Scientist: The target is a bacterial HIT domain-containing protein: MTCIFCQILARELPGEILYEDEDLGVIRDVNPEAPVHLLIIPKRHFDSMNSLDEKTAQIAAKMFLAAKKMAEAHGIQSGYKVLINNGMGAGQQVRHLHMHLMGGWERRQGRR

The starting antibody Fv, numbered sequentially along each chain, is: VH: QVQLQQSGPELEKPGASVKISCKASGYTFTGYYINWVKQSHGKSLEWIGLIDPKNGATSYNQKFRGKATLTVDKSSSTAYMDLLSLTSEDSAVYFCAREDKTKHNFDYWGSGTPVTVSS VL: DIELTQSPAIMSASPGEKVTMTCSASSSVYAVHWYQQKSGTSPKRWIYDTSKLASGVPGRFSGSGSGNSYSLTISSVEAEDDATYYCQQSVFYPLTFGSGTKVEIK

Predicted complex (target, then binder):
Amino acid sequence: MTCIFCQILARELPGEILYEDEDLGVIRDVNPEAPVHLLIIPKRHFDSMNSLDEKTAQIAAKMFLAAKKMAEAHGIQSGYKVLINNGMGAGQQVRHLHMHLMGGWERRQGRR
Amino acid sequence: QVQLQQSGPELEKPGASVKISCKASGYTFTGYYINWVKQSHGKSLEWIGLIDPKNGATSYNQKFRGKATLTVDKSSSTAYMDLLSLTSEDSAVYFCAREDKTKHNFDYWGSGTPVTVSS
Amino acid sequence: DIELTQSPAIMSASPGEKVTMTCSASSSVYAVHWYQQKSGTSPKRWIYDTSKLASGVPGRFSGSGSGNSYSLTISSVEAEDDATYYCQQSVFYPLTFGSGTKVEIK
Repeated sequence: MTCIFCQILARELPGEILYEDEDLGVIRDVNPEAPVHLLIIPKRHFDSMNSLDEKTAQIAAKMFLAAKKMAEAHGIQSGYKVLINNGMGAGQQVRHLHMHLMGGWERRQGRR
Repeated sequence: QVQLQQSGPELEKPGASVKISCKASGYTFTGYYINWVKQSHGKSLEWIGLIDPKNGATSYNQKFRGKATLTVDKSSSTAYMDLLSLTSEDSAVYFCAREDKTKHNFDYWGSGTPVTVSS
Repeated sequence: DIELTQSPAIMSASPGEKVTMTCSASSSVYAVHWYQQKSGTSPKRWIYDTSKLASGVPGRFSGSGSGNSYSLTISSVEAEDDATYYCQQSVFYPLTFGSGTKVEIK
């Protein structure tokens, strides 16, 4: 299995899974850009949002709900960003759909 | 039964453009990516980019942006690569290759299209 | 960009010898694929996901490795193994290939 996120969620590679259900898992970003920087990752492999269709699009709703839950669990519910870099031209490096959840800047004025 | 049949050798002048075709058969064309790879005379393989035939979405190696343009024609199950403003450095063999959208390896390669740019 | 360095660039072997070639990545890639190319032909998928043999690949071939260090081994080379072998990573954009190991059978 080539995909790093598939391997982590299948326990084929080491990784701390912070949250997991039938449909997705949540891990920390190893190169954080915020005090809290999590990755929300479908267990089913989609290369990007371009791989979704009407039958599979409901994963996006589950990813948004997971972001809300994880923001609360990590104390950033008062202000957080969610971001999907969709496609290589938008900075996607890992070829598996994932949502960045970022927050915790309140102690560091001037961060984006 | 999977086949990627590429167009034949090209001999071109500097500054010209060329359009290379890659006709797919034996599988569902929109189910796989088509990648393009450059092999300069006995040297390593360079990834040019890929296209998703389902929706036309492309990813390009930065080195080939502005040089290569990838397109598909779904009705003929054919992928195309246009090379613009040819120089002698573009002389190479160009391959198309099929990639599974989840396994990310190139399971079938085209026959290759030699391009020679005269000096 | 992840650079893949293959070693050796060229090797010579007699039938029956064990050969090993390496693919070293500039940062961890978690999987590599190997392609065999004979002179004047297209590459063929040979080993994928580090260790899985493509259909029709003889059992004398094996692949191994993790992180940034991978290898392809031929336990007992045969004349038909005369080819160039390329490693590839496709985990991260842009996709990259190694420079190849040319195996010459005496």

Colleague: All the structures and binding effects we discuss are computed, not measured.

Scientist: What does VL Pro94Arg do?

Colleague: This CDR-L3 proline rests against the target's Met88. With arginine, predicted affinity decreases sharply, and no reliable pose emerges. A long, charged side chain may suit that nonpolar contact poorly, and the loop may need proline's rigidity.

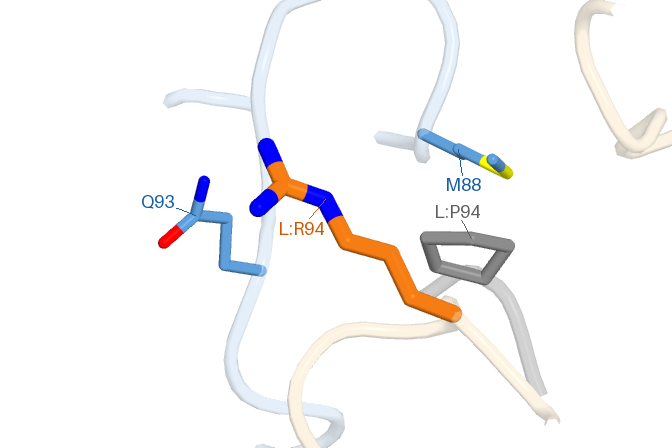
VL Pro94Arg is overlaid on the parent pose near target Met88 and Gln93, with the old side chain gray, the new one orange and target residues blue. Throughout, dashed lines are the polar contacts of just the one model drawn; a bond that most other predictions lack is treated as absent in the text.

Scientist: How about VH His104Lys + VL Tyr93Ile?

Colleague: VH His104, in CDR-H3, touches target Thr2, Asp47 and Arg95 and hydrogen-bonds to Asp47. VL Tyr93, in CDR-L3, lies against target Met88 and Arg95, hydrogen-bonds to Arg95 and pairs backbones with Gln93. The modelled interface deteriorates severely, leaving the binding geometry uncertain. Two well-connected residues change together, so neither can be singled out.

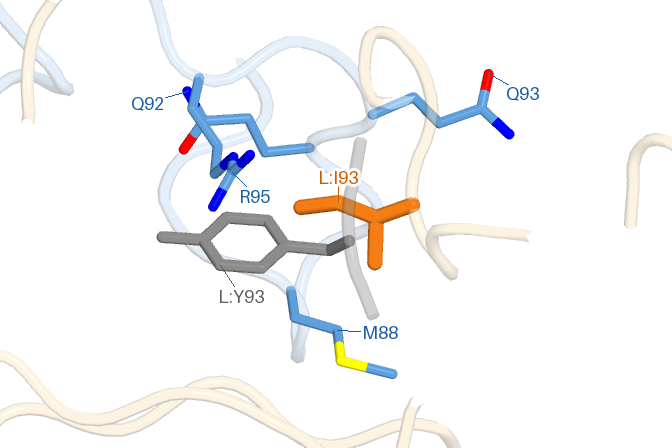
VL Tyr93Ile is shown with target Met88, Gln92, Gln93 and Arg95.

Scientist: And VH Asp100Ser?

Colleague: This CDR-H3 aspartate has no consistent contact with the target. The replacement is computed to be strongly unfavorable, with no dependable pose. The contacts don't explain this; perhaps aspartate supports the loop's shape.

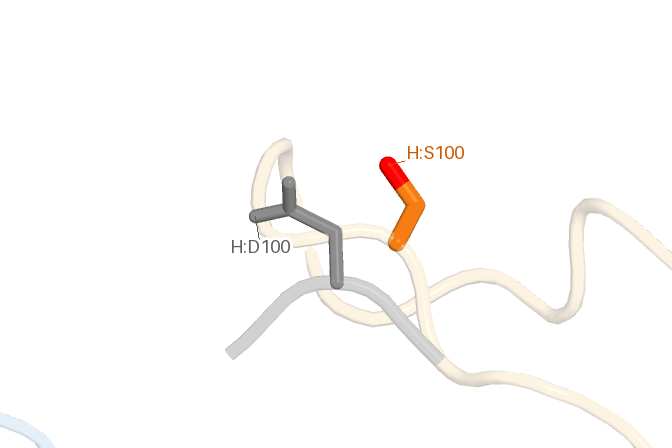
VH Asp100Ser is overlaid on the parent pose, with no target residue close enough to draw.

Scientist: What happens with VL Tyr93Val, at the tyrosine beside target Met88, Gln93 and Arg95?

Colleague: Predicted affinity decreases steeply, and the mutant cannot be placed confidently. Valine is short and branches near the backbone, so it probably cannot cover the surface tyrosine reaches.

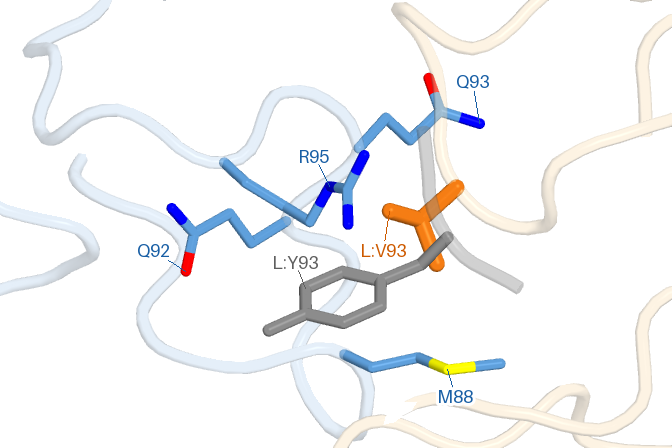
VL Tyr93Val appears beside target Met88, Gln92, Gln93 and Arg95.

Scientist: What about VH Asp100Tyr + VH His104Asp?

Colleague: VH Asp100 lacks a steady partner, while VH His104 contacts target Thr2, Asp47 and Arg95. The pair is computed to be highly unfavorable, and its pose is unresolved. A new carboxylate could repel target Asp47, but losing VH Asp100 might be enough by itself.

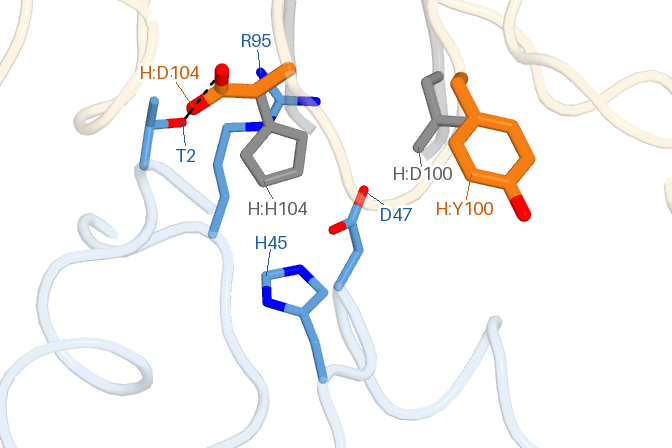
VH Asp100Tyr + VH His104Asp is shown with target Thr2, His45, Asp47 and Arg95.

Scientist: How does VL Tyr93Phe fare?

Colleague: That tyrosine combines packing on target Met88 and Arg95 with hydrogen bonds to Arg95 and the Gln93 backbone. The modelled interface deteriorates, though less than with valine, and the pose is again uncertain. Keeping the ring may preserve some packing, while the missing hydroxyl may cost the Arg95 bond with nothing to compensate.

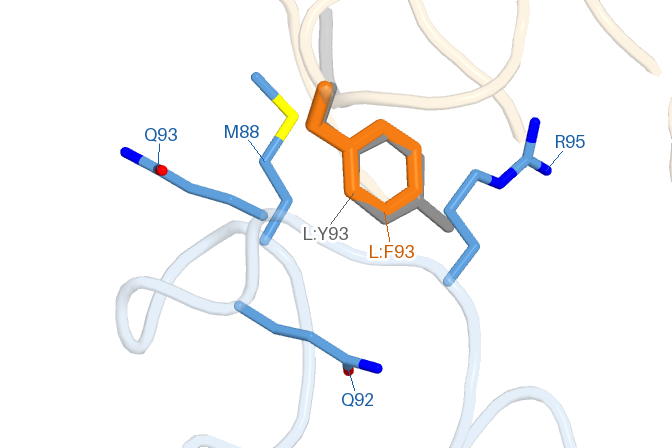
VL Tyr93Phe is drawn among target Met88, Gln92, Gln93 and Arg95.

Scientist: And VL Ala31Gly, in CDR-L1?

Colleague: The alanine sits against target Thr2. Predicted affinity is essentially unchanged, so the parent sequence stays. Glycine only grazes Thr2. VL Tyr30 gains a backbone hydrogen bond to target Gln7 while VH Lys103 loses its own to Thr2, and these shifts may cancel.

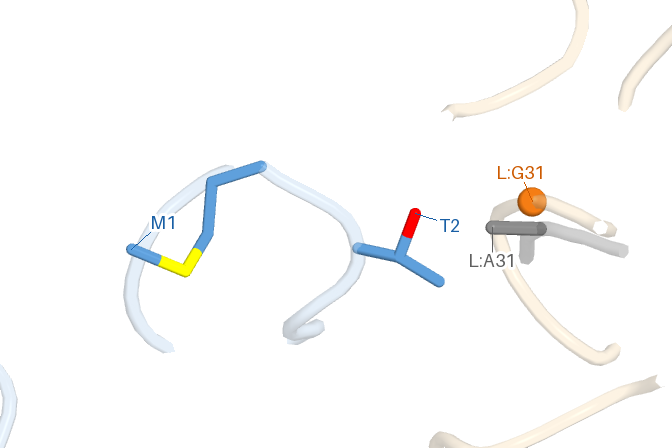
VL Ala31Gly is shown near target Met1 and Thr2.

Scientist: What does VH Asn55Met do?

Colleague: This CDR-H2 asparagine only brushes target Asn50. The modelled interface improves, and the mutant becomes the parent sequence. Methionine settles against Asn50, probably because its longer, flexible side chain closes a gap.

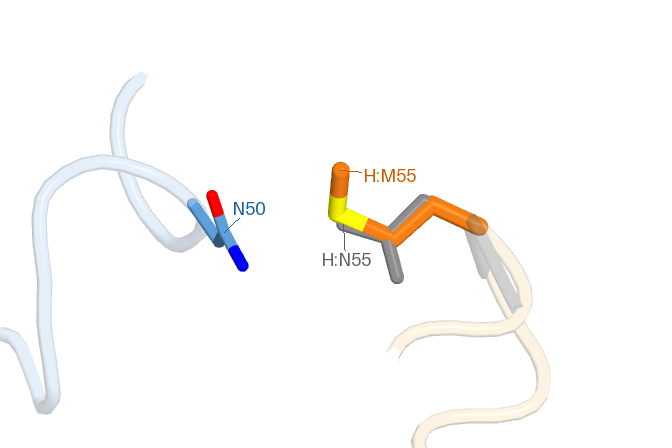
VH Asn55Met appears next to target Asn50.

Scientist: What about VH Lys103Tyr on that background?

Colleague: This CDR-H3 lysine hydrogen-bonds to target Thr2 through the backbone. With tyrosine, predicted affinity decreases. That bond survives, but VH Thr102 leaves target His45, and VH His104 loses its Asp47 hydrogen bond and Arg95 packing. The bulky ring may displace its neighbors in the loop.

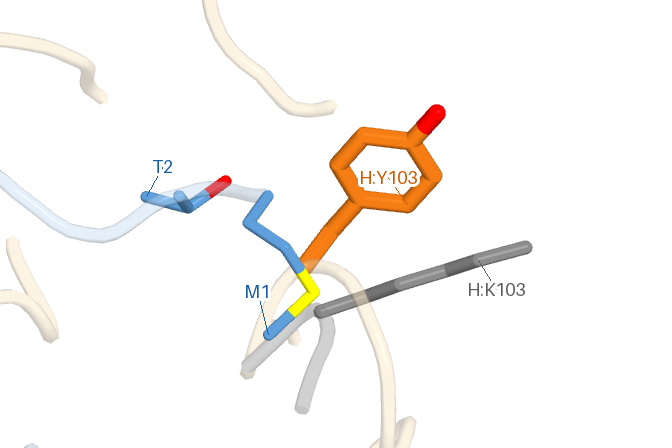
VH Lys103Tyr is drawn with target Met1 and Thr2.

Scientist: How does VH Ser59Asp + VL Tyr93Met turn out?

Colleague: VH Ser59, in CDR-H2, touches target Met88, and VL Tyr93 engages target Met88, Gln93 and Arg95. The pair is computed to be favorable, and both enter the parent sequence. Aspartate retains the packing and adds a hydrogen bond to the Met88 backbone. Methionine fits against Met88, Gln93 and Arg95 and preserves the backbone pairing. Tyrosine's bond to Arg95 goes, as do the Arg95 backbone hydrogen bond from VL Ser90 and packing from VL Leu95. The new bond and flexible packing may outweigh those losses, though the credit cannot be divided.

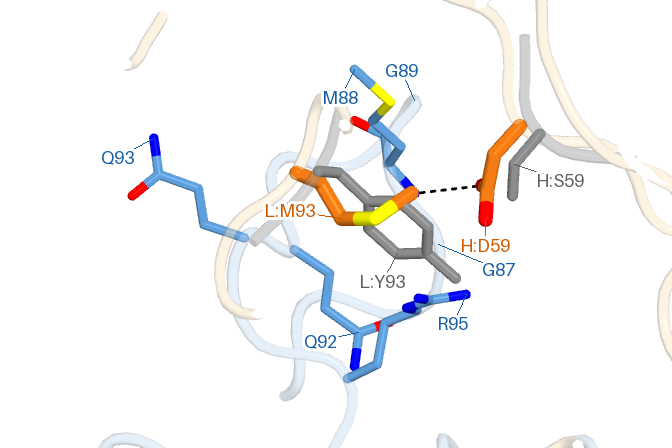
VH Ser59Asp + VL Tyr93Met is shown with target Gly87, Met88, Gly89, Gln92, Gln93 and Arg95.

Scientist: And VH Lys103Glu + VL Tyr30Thr + VL Leu95Ile?

Colleague: VH Lys103 has its backbone bond to target Thr2, VL Tyr30 in CDR-L1 leans on target Ile4 and Leu13, and VL Leu95 in CDR-L3 now scarcely reaches target Arg95. Predicted affinity increases, so all three join the parent sequence. Glutamate keeps the backbone bond, and isoleucine remains marginal. Threonine holds Ile4 and Leu13, adds packing on target Gln7 and hydrogen-bonds to the Thr2 backbone, while VL Pro94 loses touch with target Met88. A small hydroxyl-bearing residue plausibly suits the target's N-terminus, but its contribution is not isolated.

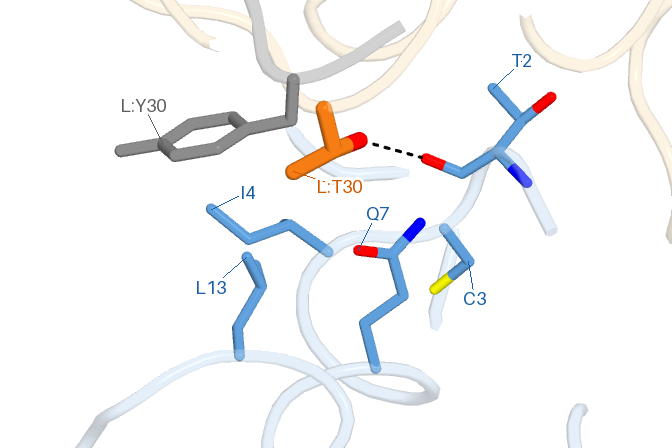
VL Tyr30Thr is shown against target Thr2, Cys3, Ile4, Gln7 and Leu13.

Scientist: What comes of VH His104Asp + VL Met93Trp?

Colleague: VH His104 hydrogen-bonds to target Asp47 and lies against Arg95, while VL Met93 contacts target Met88, Gln93 and Arg95. The modelled interface deteriorates markedly. Aspartate engages target Thr2 in place of histidine's partners. Tryptophan keeps Met88, Arg95 and the backbone pairing, and reaches target Gly87 and Gln92. Elsewhere, VH Thr102 leaves target His45, and the hydrogen bonds from VH Glu103 to target Thr2 and VL Asp49 to target Met1 disappear. Either the acid or the larger ring could be shifting the fit.

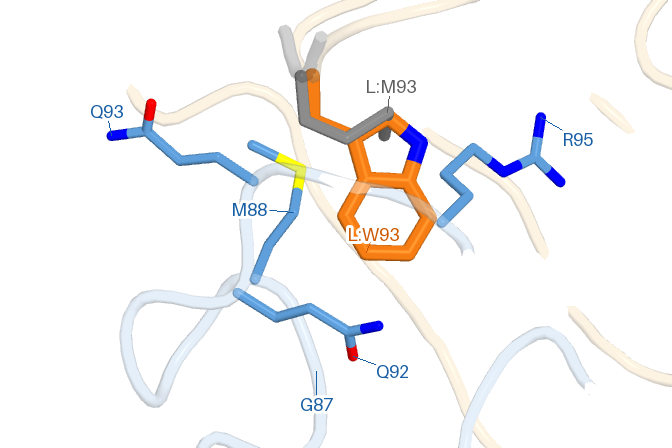
VL Met93Trp is drawn with target Gly87, Met88, Gln92, Gln93 and Arg95.

Scientist: How about VH Asp59Leu + VL Phe92Met?

Colleague: VH Asp59 touches target Met88 and bonds to its backbone, and VL Phe92, in CDR-L3, covers target Val94. Predicted affinity decreases greatly, with no trustworthy pose. Leucine's side chain cannot hydrogen-bond, and methionine lacks phenylalanine's flat face; either could matter.

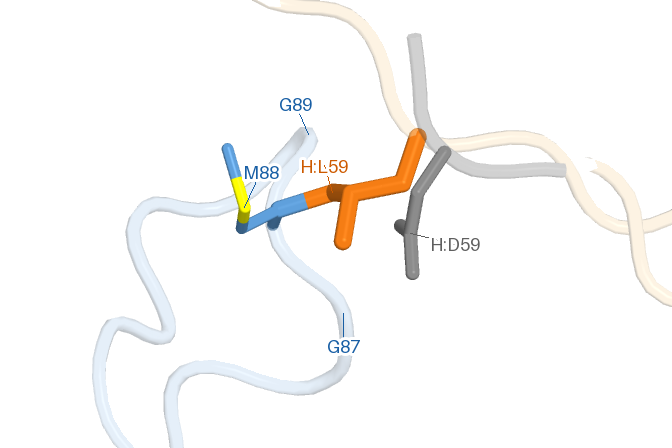
VH Asp59Leu appears near target Gly87, Met88 and Gly89.

Scientist: And VH Asp59Ser + VL Val91Leu?

Colleague: The aspartate holds target Met88 as before, and VL Val91, in CDR-L3, nestles against target Thr2 and Ile4. This mutant is computed to be very unfavorable, and its placement is uncertain. Serine was compatible with a defined pose earlier, so leucine may crowd the site, although the lost aspartate bond could also contribute.

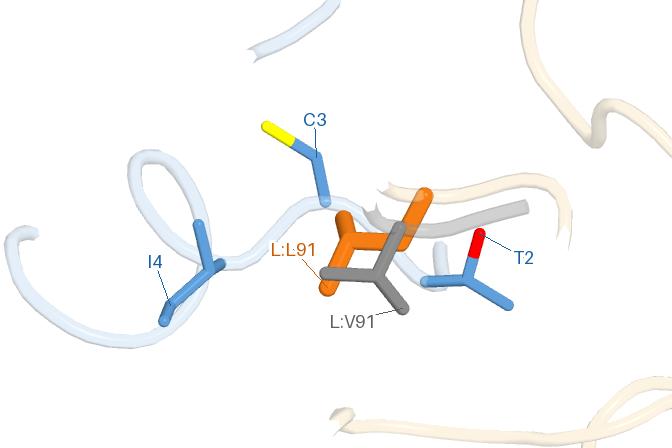
VL Val91Leu is shown beside target Thr2, Cys3 and Ile4.

Scientist: What about VH Glu103Tyr + VH His104Glu + VL Thr30Tyr?

Colleague: VH Glu103 and VL Thr30 both hydrogen-bond to target Thr2, the threonine also touching Ile4, Gln7 and Leu13. VH His104 contacts target Asp47 and Arg95. The modelled interface deteriorates substantially. VH Tyr103 keeps its backbone bond and touches target Met1. VH Glu104 forms a salt bridge with Arg95 but sits close to the like-charged Asp47. VL Tyr30 retains only Ile4 and Leu13. VH Thr102 also loses target His45, and VL Asp49 loses Met1. Repulsion and lost bonds together probably outweigh the salt bridge.

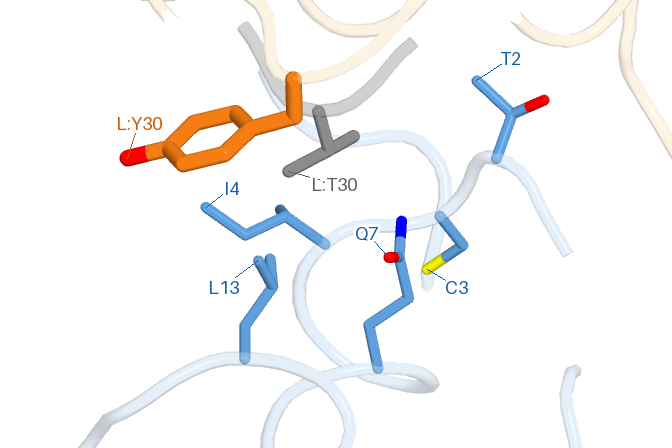
VL Thr30Tyr is drawn with target Thr2, Cys3, Ile4, Gln7 and Leu13.

Scientist: Which design comes out best overall?

Colleague: The one carrying VH Asn55Met + VH Ser59Asp + VH Lys103Glu + VL Tyr30Thr + VL Tyr93Met + VL Leu95Ile. Its predicted affinity increases greatly over the start, and its interface is modelled with confidence: VH: QVQLQQSGPELEKPGASVKISCKASGYTFTGYYINWVKQSHGKSLEWIGLIDPKMGATDYNQKFRGKATLTVDKSSSTAYMDLLSLTSEDSAVYFCAREDKTEHNFDYWGSGTPVTVSS VL: DIELTQSPAIMSASPGEKVTMTCSASSSVTAVHWYQQKSGTSPKRWIYDTSKLASGVPGRFSGSGSGNSYSLTISSVEAEDDATYYCQQSVFMPITFGSGTKVEIK

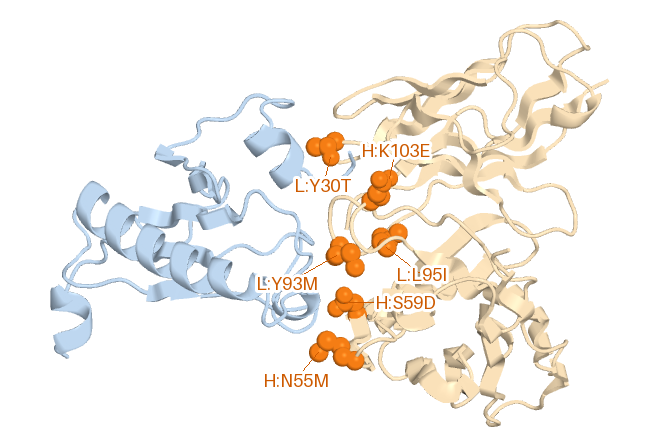
The final complex shows the target in pale blue, the binder in pale orange and the changed side chains as orange spheres.

Scientist: So what does this target want from a binder?

Colleague: Around target Met1, Thr2 and Ile4, the predictions favor hydrogen-bonding groups from VL Thr30, His33 and Asp49 and the VH 103 backbone, with compact packing from VL Val91. Target Asp47 pairs with VH Tyr33 and His104, and target Arg95 with the negative charge of VH Glu99. Around target Met88, they favor VH Trp47, a hydrogen-bond acceptor at VH 59 and flexible methionine at VL 93, the last two assessed together. VL Phe92 covers target Val94, and methionine at VH 55 reaches target Asn50.

They argue against arginine at VL 94, valine or phenylalanine at VL 93, tyrosine at VH 103, and replacing VH Asp100 despite its lack of steady contacts. Charged residues at VH 104 also look risky, though they appear only in combinations.